A threonine on a β-strand lay at the heart of the site, offering hydrogen bonds from both its backbone and its hydroxyl. It belonged to the target, a DUF1667 domain-containing protein from Ellagibacter.

Target sequence: MSRRITCIQCPMGCVMNVGFAENGEVTSVEGNSCGRGKKYAQAEAINPVRTVCGTVCARGCLEPVSYRTSAPVPKALAGDVAREAAGLSLCAPIVLGDVICENVCDTGISLIATKSIG

The binder was a 74-residue minibinder. Its second helix met that strand and a nearby loop, while its third lay against a target helix.

Starting sequence: SKEKAIRILRRHIEELKNNPGSKYLYNILLEYANLFEEQDDPETTLETMEISFDEQGFNTPETKKLIEEIKKEL

Predicted starting complex, target first:
């Protein structure tokens, strides 16, 4: 897996390819013209982001509501997102696409219902 | 591996299908099986599942064993 990153550290504006292992670790940086560009690419690559999905119980329902984050969040926050989601007080009906939580973990990102229950 | 994790989870779902007192847990496990299939990061999916179980009261010896089995395969 690789990702293209454009350096903003010098006037050259080098376009670099950053290689990743499956676990998200940076394995290579190619295309940099200077050490500042390499360092910039490595720093940008080490904050992995993920769409977080899970379930929340809804009052009076035999099925949980499934959810996703509306945009990727830092992977390190996934547990905190799940914990905040688990504390929600939801009642049927829930419609697919409903925002069940705004500004989760102070990210400005919402949790979106991925199924209807009701 | 993700495939083994899904296999373990599906086996437990089949066992719950034959146990009439387990309907809500059955539905939750079905949702997580779907999430494991859909998501590219099974470690994050497992973390979310474990936290949801702890916070929502599904923290039984059987579910703890299930989570530990999945952890070993990831």
């Amino acid at each position: 897996m690789s990702r293209r990153i454009t350096c903003i550290q010098c006037p050259m504006g080098c376009v670099m390819n950053v290689g990743f292992a499956e676990n998200g670790e940076v394995t290579s940086v190619e295309g940099n013209s200077c050490g500042r560009g390499k360092k910039y690419a490595q720093a940008e690559a080490i904050n992995p982001v993920r769409t977080v999905c899970g379930t929340v119980c809804a009052r009076g329902c035999l099925e949980p509501v499934s959810y996703r984050t509306s945009a990727p969040v830092p992977k390190a926050l996934a547990g905190d997102v799940a914990r905040e989601a688990a504390g929600l007080s939801l009642c049927a009906p829930i419609v697919l696409g409903d925002v069940i939580c705004e500004n989760v973990c102070d990210t400005g990102i919402s949790l979106i219902a991925t199924k209807s229950i009701g | 591996s993700k495939e083994k994790a899904i296999r373990i989870l599906r086996r437990h779902i089949e066992e719950l299908k034959n146990n009439p007192g387990s309907k809500y847990l059955y539905n939750i496990l079905l949702e997580y099986a779907n999430l494991f299939e859909e998501q590219d990061d099974p470690e994050t999916t497992l973390e979310t599942m474990e936290i949801s179980f702890d916070e929502q009261g599904f923290n039984t010896p059987e579910t703890k064993k299930l989570i530990e089995e999945i952890k070993k395969e990831l």

All complexes were modeled, and every binding outcome was predicted from them rather than measured. Each round was compared with the working design, the best so far, initially the starting sequence.

Round 1 introduced p.Tyr24Lys/p.Gln56Met. Binder Tyr24, in helix 2, had rested against target Cys57, Cys61, Leu62 and Glu63. Binder Gln56, in helix 3, had hydrogen-bonded to the target backbone at Thr55 and Cys57 and touched Cys57 and Ala86. The mutations were predicted to leave affinity about the same and were not kept. Both new side chains touched only target Cys57, while binder Asn27 gained packing against target Leu62 and binder Ile28 reached Cys57. These gains may have offset the losses.

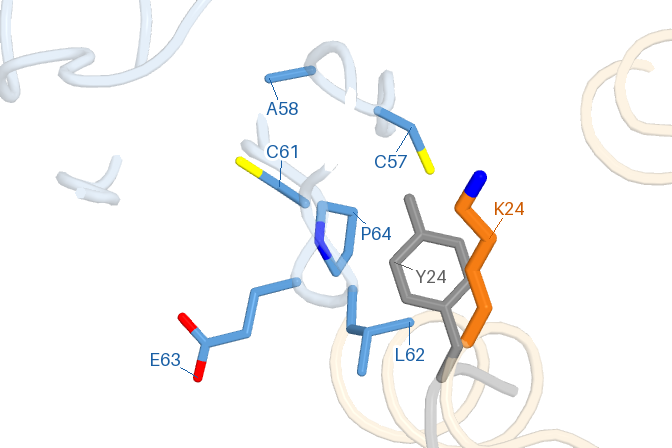
Binder p.Tyr24Lys beside target Cys57, Cys61, Leu62 and Glu63, with the old side chain gray, the new one orange and target residues blue. Throughout, dashed lines are the polar contacts of just the one model drawn; only those that persist from model to model count as bonds in the text.

Round 2 tested p.Gln39Ser/p.Thr48Asn. Binder Gln39, in a loop, had touched target Cys53, and binder Thr48, in helix 3, had touched target Ala82. The model returned essentially unaltered binding, so the working design stood. Ser39 made no lasting contact, but Asn48 retained Ala82 and hydrogen-bonded to target Tyr67 and the Cys53 backbone. The new bonds perhaps balanced the losses, which included the bond from binder Gln56 to the target Thr55 backbone.

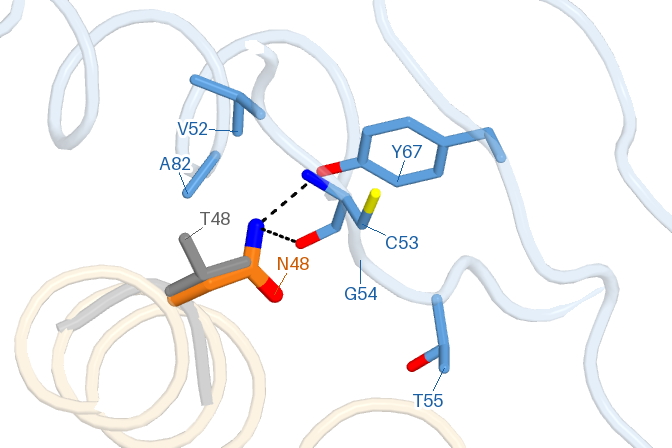
Binder p.Thr48Asn with target Cys53, Tyr67 and Ala82.

Round 3 made p.Ile28Met in helix 2, where the isoleucine had leaned on target Pro64. Our calculations indicated that it was roughly neutral toward complex formation, and it was set aside. Met28 only grazed target Thr55 and Pro64, while binder Tyr24 picked up Pro64, possibly covering for the flexible methionine.

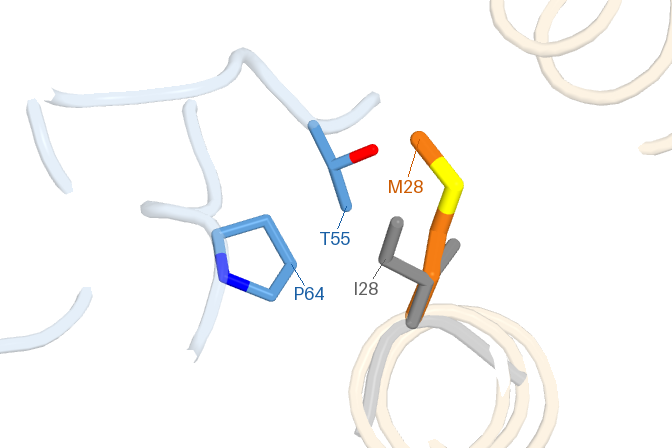
Binder p.Ile28Met with target Thr55 and Pro64.

Round 4 tried p.Thr48Tyr, replacing the small side chain that faced target Ala82. The variant's predicted grip was far looser than before, and it was dropped. Tyr48 reached target Val52, Ala78 and Ala82, but binder Tyr24, Gln39 and Asp41 lost their packing against target Glu63, Cys53 and Arg50, respectively. Binder Glu31 also came near the like-charged Glu63. The ring probably acted as a wedge, gaining local contacts while shifting the rest of the interface.

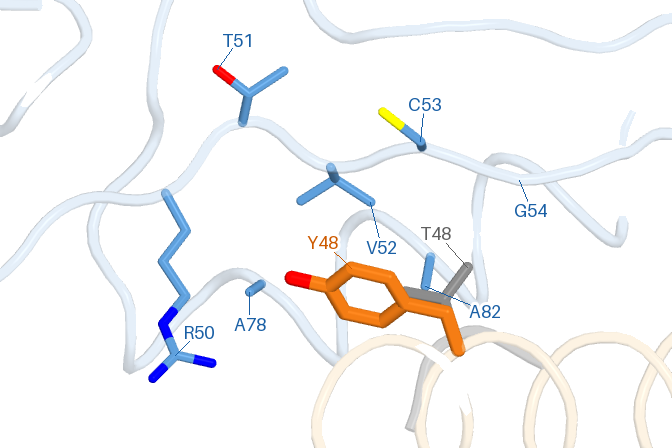
Binder p.Thr48Tyr with target Val52, Ala78 and Ala82.

Round 5 brought p.Gln56Phe, removing the amide that bonded to the target backbone at Thr55 and Cys57. The mutation compromised predicted affinity and was discarded. Phe56 lay against target Val56, Cys57 and Ala86 without those bonds. Binder Glu55 lost its salt bridge to target Arg83, and binder Phe58 left Cys57. Since methionine had also given up the bonds in round 1, the rigid ring's disturbance of its neighbors seemed the likelier cause.

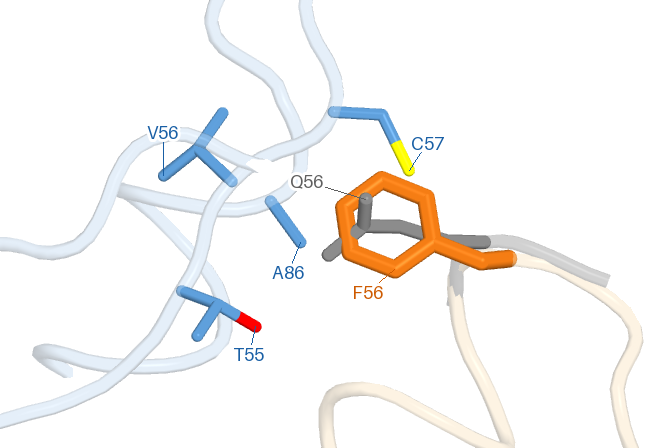
Binder p.Gln56Phe with target Thr55, Val56, Cys57 and Ala86.

Round 6 examined p.Asp41Trp, at a loop aspartate that had formed salt bridges with target Arg50 and Lys75. Model output showed little change in binding, and the aspartate stayed. Trp41 lost the bridges but still lay against Arg50. An indole next to arginine may have repaid the loss, or the bridges may have been worth little in competition with water.

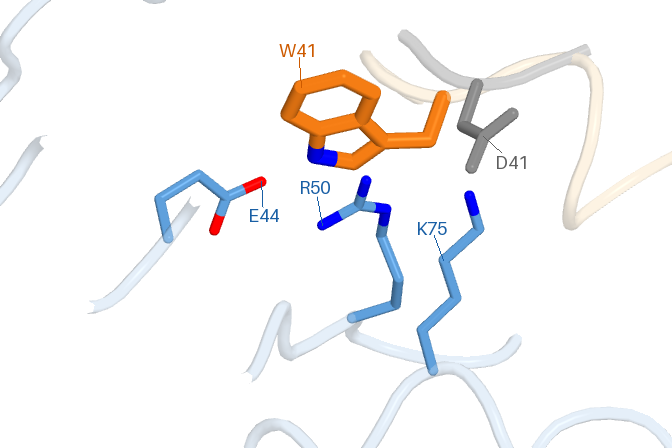
Binder p.Asp41Trp with target Glu44, Arg50 and Lys75.

Round 7 combined p.Ile28Leu/p.Glu31Lys in helix 2. Binder Ile28 had touched target Pro64, and binder Glu31 had touched target Thr55 and Pro64 and formed a salt bridge with Lys115. By our calculations the pair was about neutral toward complex formation, and it was not adopted. Leu28 spanned Thr55 and Pro64. Lys31 sat near the like charge of Lys115 but found a new partner in target Glu63. That substitute bridge, or the leucine's wider reach, may have canceled the repulsion.

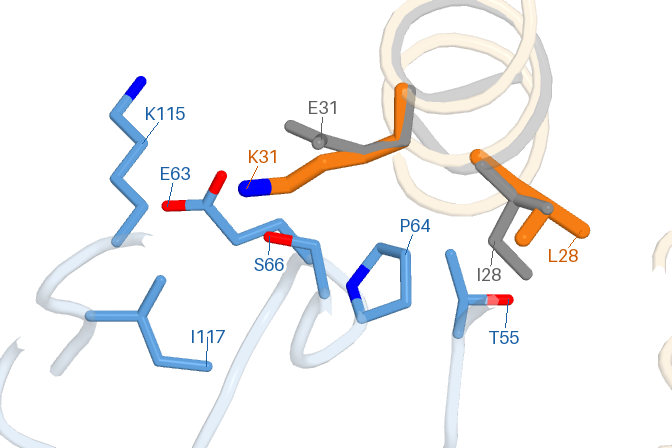
Binder p.Ile28Leu/p.Glu31Lys with target Thr55, Glu63, Pro64 and Lys115.

Round 8 paired p.Thr48Leu/p.Phe58Tyr. The threonine had met target Ala82, and the phenylalanine, in a binder loop, had met target Cys57. The computed grip was much looser, and the pair was rejected. The variant could not be placed reliably, so its contacts were unknown. Crowding by the bulkier, nonpolar Leu48 would fit round 4, though this round could not separate the mutations.

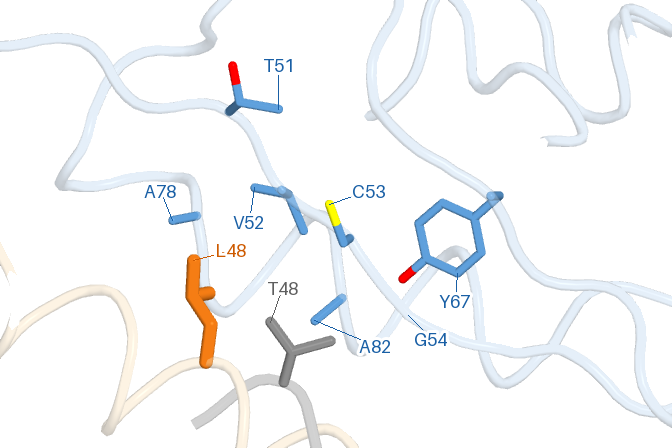
Binder p.Thr48Leu with target Val52, Cys53, Tyr67, Ala78 and Ala82.

Round 9 applied p.Leu35Val/p.Glu47Ser. Binder Leu35, in helix 2, had covered target Cys53 and Gly54, and binder Glu47, in helix 3, had touched target Gly79. The mutations lowered predicted affinity and were not retained. Val35 reached only Cys53, and Ser47 had no stable partner. Glycine offers no side chain to meet a binder halfway, so shortening either residue plausibly left a gap.

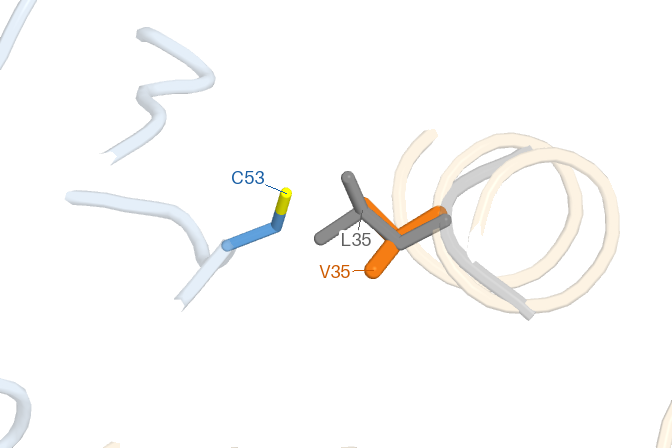
Binder p.Leu35Val with target Cys53, the old binder superimposed on the new pose.

Round 10 tested p.Tyr24Phe/p.Glu43Gln. The tyrosine had lain against target Cys57, Cys61, Leu62 and Glu63, whereas binder Glu43, in helix 3, had only brushed target Lys75. Modeled binding was practically unaltered, and neither mutation was kept. Phe24 held Cys57 and Leu62, and Gln43 made no persistent contact. As in round 1, the tyrosine's wider footprint appeared dispensable.

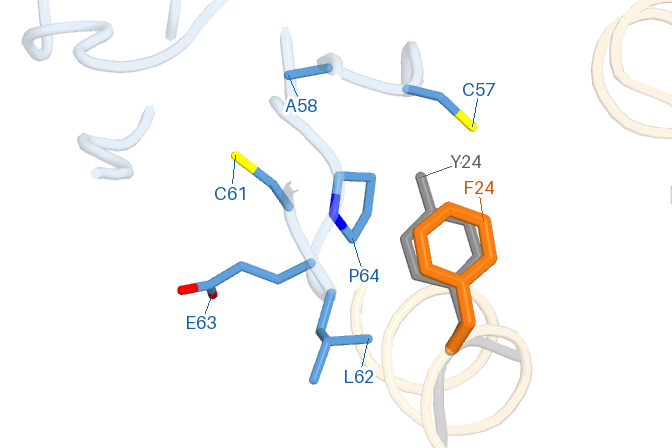
Binder p.Tyr24Phe with target Cys57, Cys61, Leu62 and Glu63.

Round 11 made p.Thr48His alone, again at the residue touching target Ala82. Our calculations indicated that it strongly disfavored complex formation, and threonine remained. No trustworthy arrangement of the complex emerged. With asparagine tolerated but tyrosine, leucine and histidine all in much poorer variants, the space between the target's strand and helix seemed to admit only a compact polar residue.

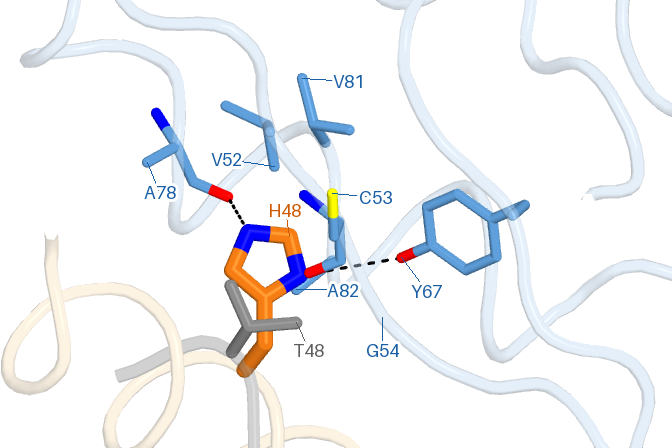
Binder p.Thr48His with target Cys53, Tyr67, Ala78, Val81 and Ala82.

Round 12 introduced p.Glu31Gln, neutralizing the residue that touched target Thr55 and Pro64 and paired with Lys115. The variant's modeled grip was looser, and it was set aside. Gln31 kept Thr55 and hydrogen-bonded to target Ser66, but left Pro64 and Lys115. Glutamate and lysine had each held Pro64 and a salt bridge, which a neutral hydrogen bond apparently could not replace.

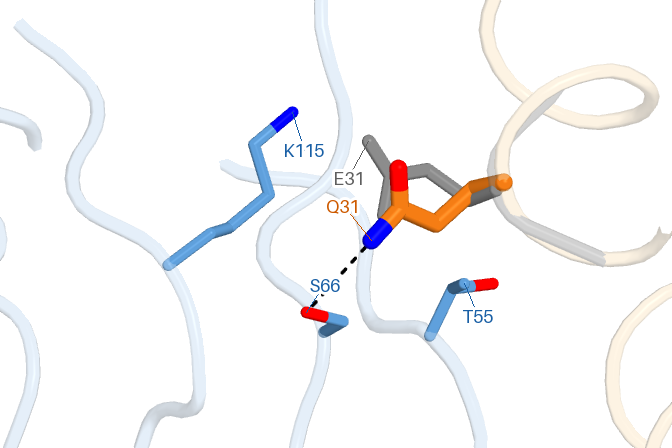
Binder p.Glu31Gln with target Thr55, Ser66 and Lys115, the old binder overlaid on the new pose.

Round 13 isolated p.Phe58Tyr, at the loop residue resting on target Cys57. The mutation was predicted to spare affinity without improving it, and the working design stood. Tyr58 made the same contact, its hydroxyl finding no target partner. This pointed to p.Thr48Leu as the main liability in round 8.

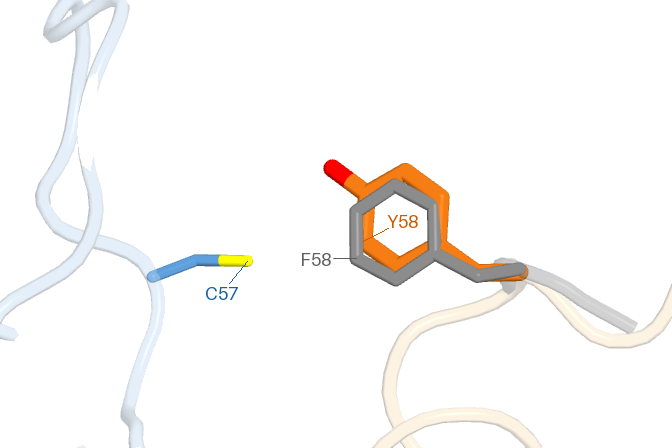
Binder p.Phe58Tyr with target Cys57, the old binder superimposed on the new pose.

Round 14 combined p.Ile28Val/p.Ile51Leu. Binder Ile28 had touched target Pro64, and binder Ile51, in helix 3, had nestled against Gly79, Ala82 and Arg83 of the target helix. The model reported impaired binding, so both isoleucines stayed. The new residues kept the same partners, yet binder Gln56 lost its bonds to the target backbone and binder Tyr24 moved from target Cys57 to Pro64. Altered side-chain shape may have reseated the helices, but the contacts did not single out either mutation.

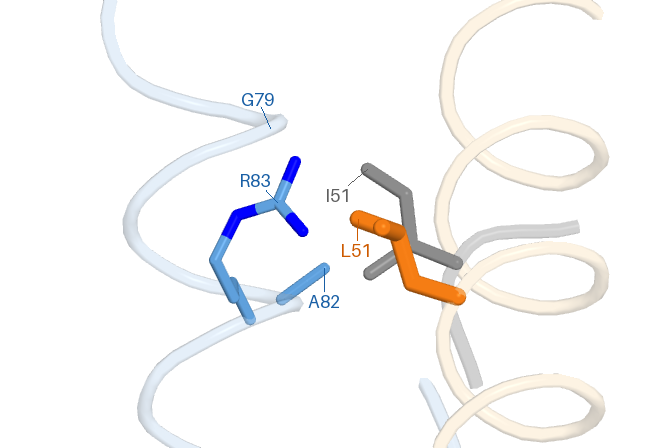
Binder p.Ile51Leu with target Gly79, Ala82 and Arg83.

Round 15 tried p.Leu35Val/p.Ile51Tyr. The leucine had covered target Cys53 and Gly54, and the isoleucine target Gly79, Ala82 and Arg83. In our calculations the pair heavily disfavored complex formation, and it was discarded. The binder's placement was too uncertain to assign contacts. Val35 had accompanied a smaller loss in round 9, suggesting that a large ring against the target helix added to the damage.

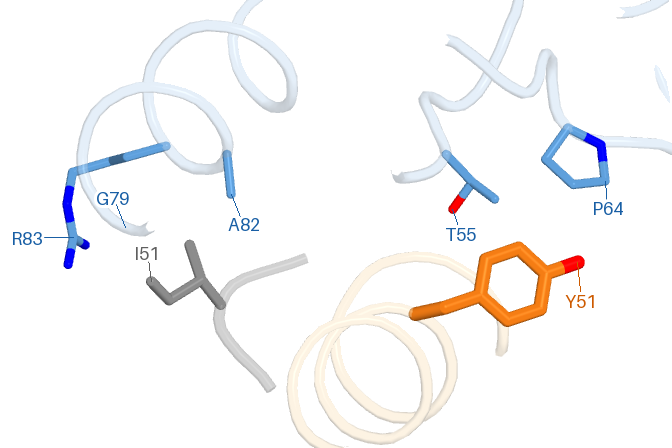
Binder p.Ile51Tyr with target Gly79, Ala82 and Arg83, the variant overlaid on the earlier design's pose.

Round 16 brought p.Tyr32Phe/p.Leu35Asn. Binder Tyr32, in helix 2, had lain over target Gly54 and Thr55, hydrogen-bonding to the threonine's backbone and side chain, while Leu35 had covered target Cys53 and Gly54. The predicted grip was looser than before, and the pair was dropped. Phe32 kept the packing without the bonds, and Asn35 touched only Cys53. Either the missing hydroxyl or the reduced nonpolar cover of the strand could have been responsible.

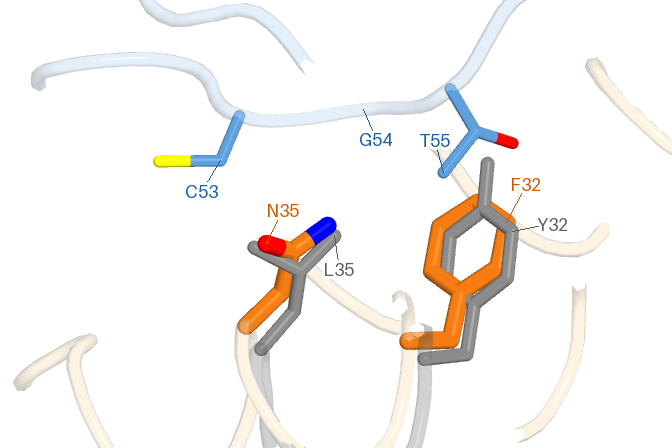
Binder p.Tyr32Phe/p.Leu35Asn with target Cys53, Gly54 and Thr55.

Round 17 made p.Tyr32Trp, at the same ring that covered target Gly54 and bonded to Thr55. The mutation boosted predicted affinity and entered the working design. Trp32 touched both residues and hydrogen-bonded to the Thr55 side chain, though no longer to its backbone. Binder Thr48 gained target Ala78, while binder Glu47 left target Gly79. The broader indole probably covered the flat surface at Gly54 more fully while still supplying a hydrogen-bond donor, which phenylalanine lacked.

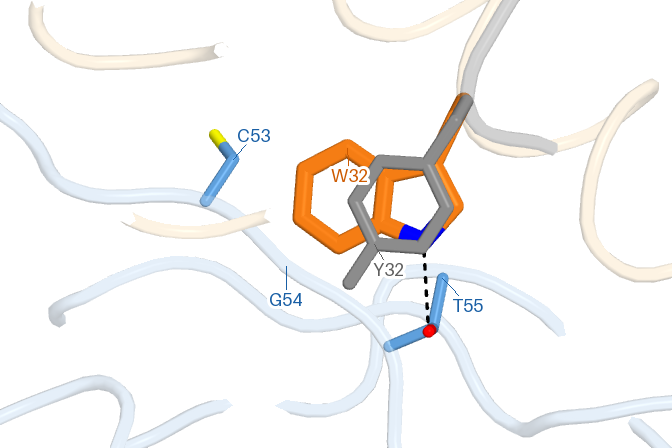
Binder p.Tyr32Trp with target Cys53, Gly54 and Thr55.

Round 18 tested p.Glu3Tyr/p.Leu35Ile on the Trp32 background. Binder Glu3, in helix 1, had made no regular target contact, and Leu35 had touched target Cys53 and Gly54. Model output showed improved binding, and both mutations were carried forward. Tyr3 stayed off the interface, while Ile35, unlike valine or asparagine, kept both partners. Binder Gln39 and Ser52 gained hydrogen bonds to the target backbone at Thr51 and Thr55, respectively. Isoleucine may have seated the binder more snugly along the strand, although its effect was not separated from that of Tyr3.

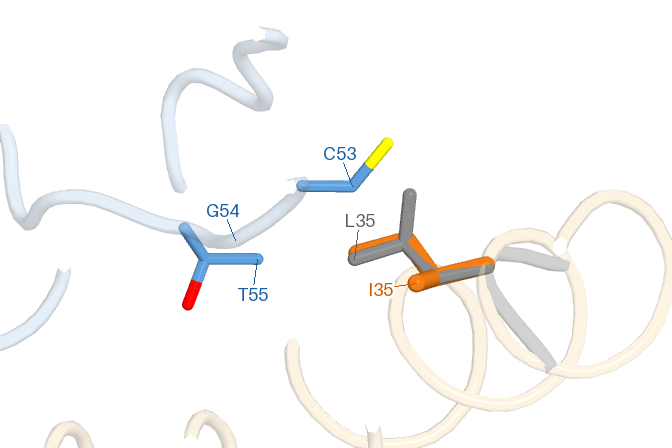
Binder p.Leu35Ile with target Cys53, Gly54 and Thr55, the old binder overlaid on the new pose.

Round 19 applied p.Ile28Leu/p.Asn34Lys, both in helix 2. The isoleucine had touched target Pro64, and the asparagine had no consistent partner. Our calculations indicated that the pair favored complex formation, and it joined the working design. Leu28 spanned target Thr55 and Pro64, binder Tyr24 gained Pro64, and binder Glu31 left Thr55. Lys34 made no lasting target contact. Better packing around the proline was a plausible cause, perhaps masked in round 7 by the charge reversal, but a contribution from the helix-favoring lysine could not be excluded.

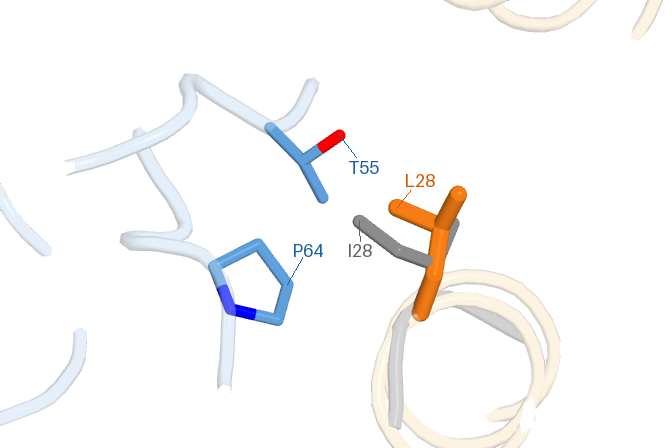
Binder p.Ile28Leu with target Thr55 and Pro64.

The best design overall carried p.Glu3Tyr/p.Ile28Leu/p.Tyr32Trp/p.Asn34Lys/p.Leu35Ile. It was predicted to bind far better than the starting design, with a confidently modeled interface.

Final sequence: SKYKAIRILRRHIEELKNNPGSKYLYNLLLEWAKIFEEQDDPETTLETMEISFDEQGFNTPETKKLIEEIKKEL

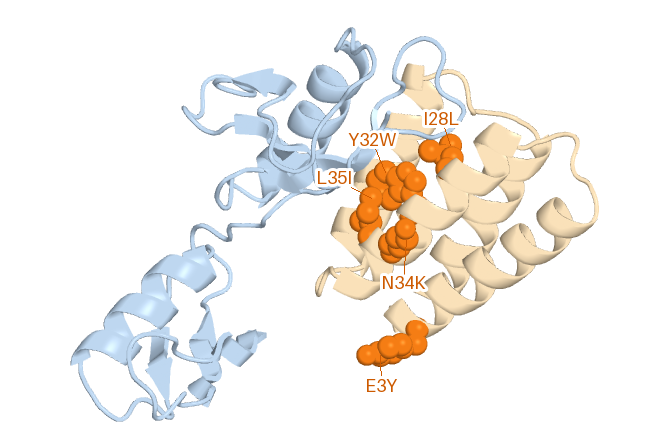
The whole final complex, with the target pale blue, the binder pale orange and side chains that differ from the start as orange spheres.

For this target, the predictions favored close coverage of the strand from Cys53 to Thr55. At binder position 32 they preferred tryptophan, a broad ring able to donate a hydrogen bond and the only gain traced to a single mutation. Beside it they favored aliphatic residues with enough reach, Ile35 over target Cys53 and Gly54 and Leu28 over target Thr55 and Pro64, though each arrived with a second mutation. Binder position 31 did best with a charge that could form a salt bridge, as glutamate did with target Lys115. Against the target helix, the predictions favored a small polar residue at binder position 48 and retention of Ile51, while binder Gln39, Ser52 and Gln56 supplied hydrogen bonds to the target backbone. Binder positions 24, 41 and 58 tolerated the replacements tried.

The predictions argued most strongly against bulk at binder position 48, and also against phenylalanine at 56 and glutamine at 31. On the weaker evidence of paired mutations, they discouraged replacing Ile51, shortening the side chains at 28 or 35, making 35 polar, or leaving the ring at 32 without a donor for target Thr55.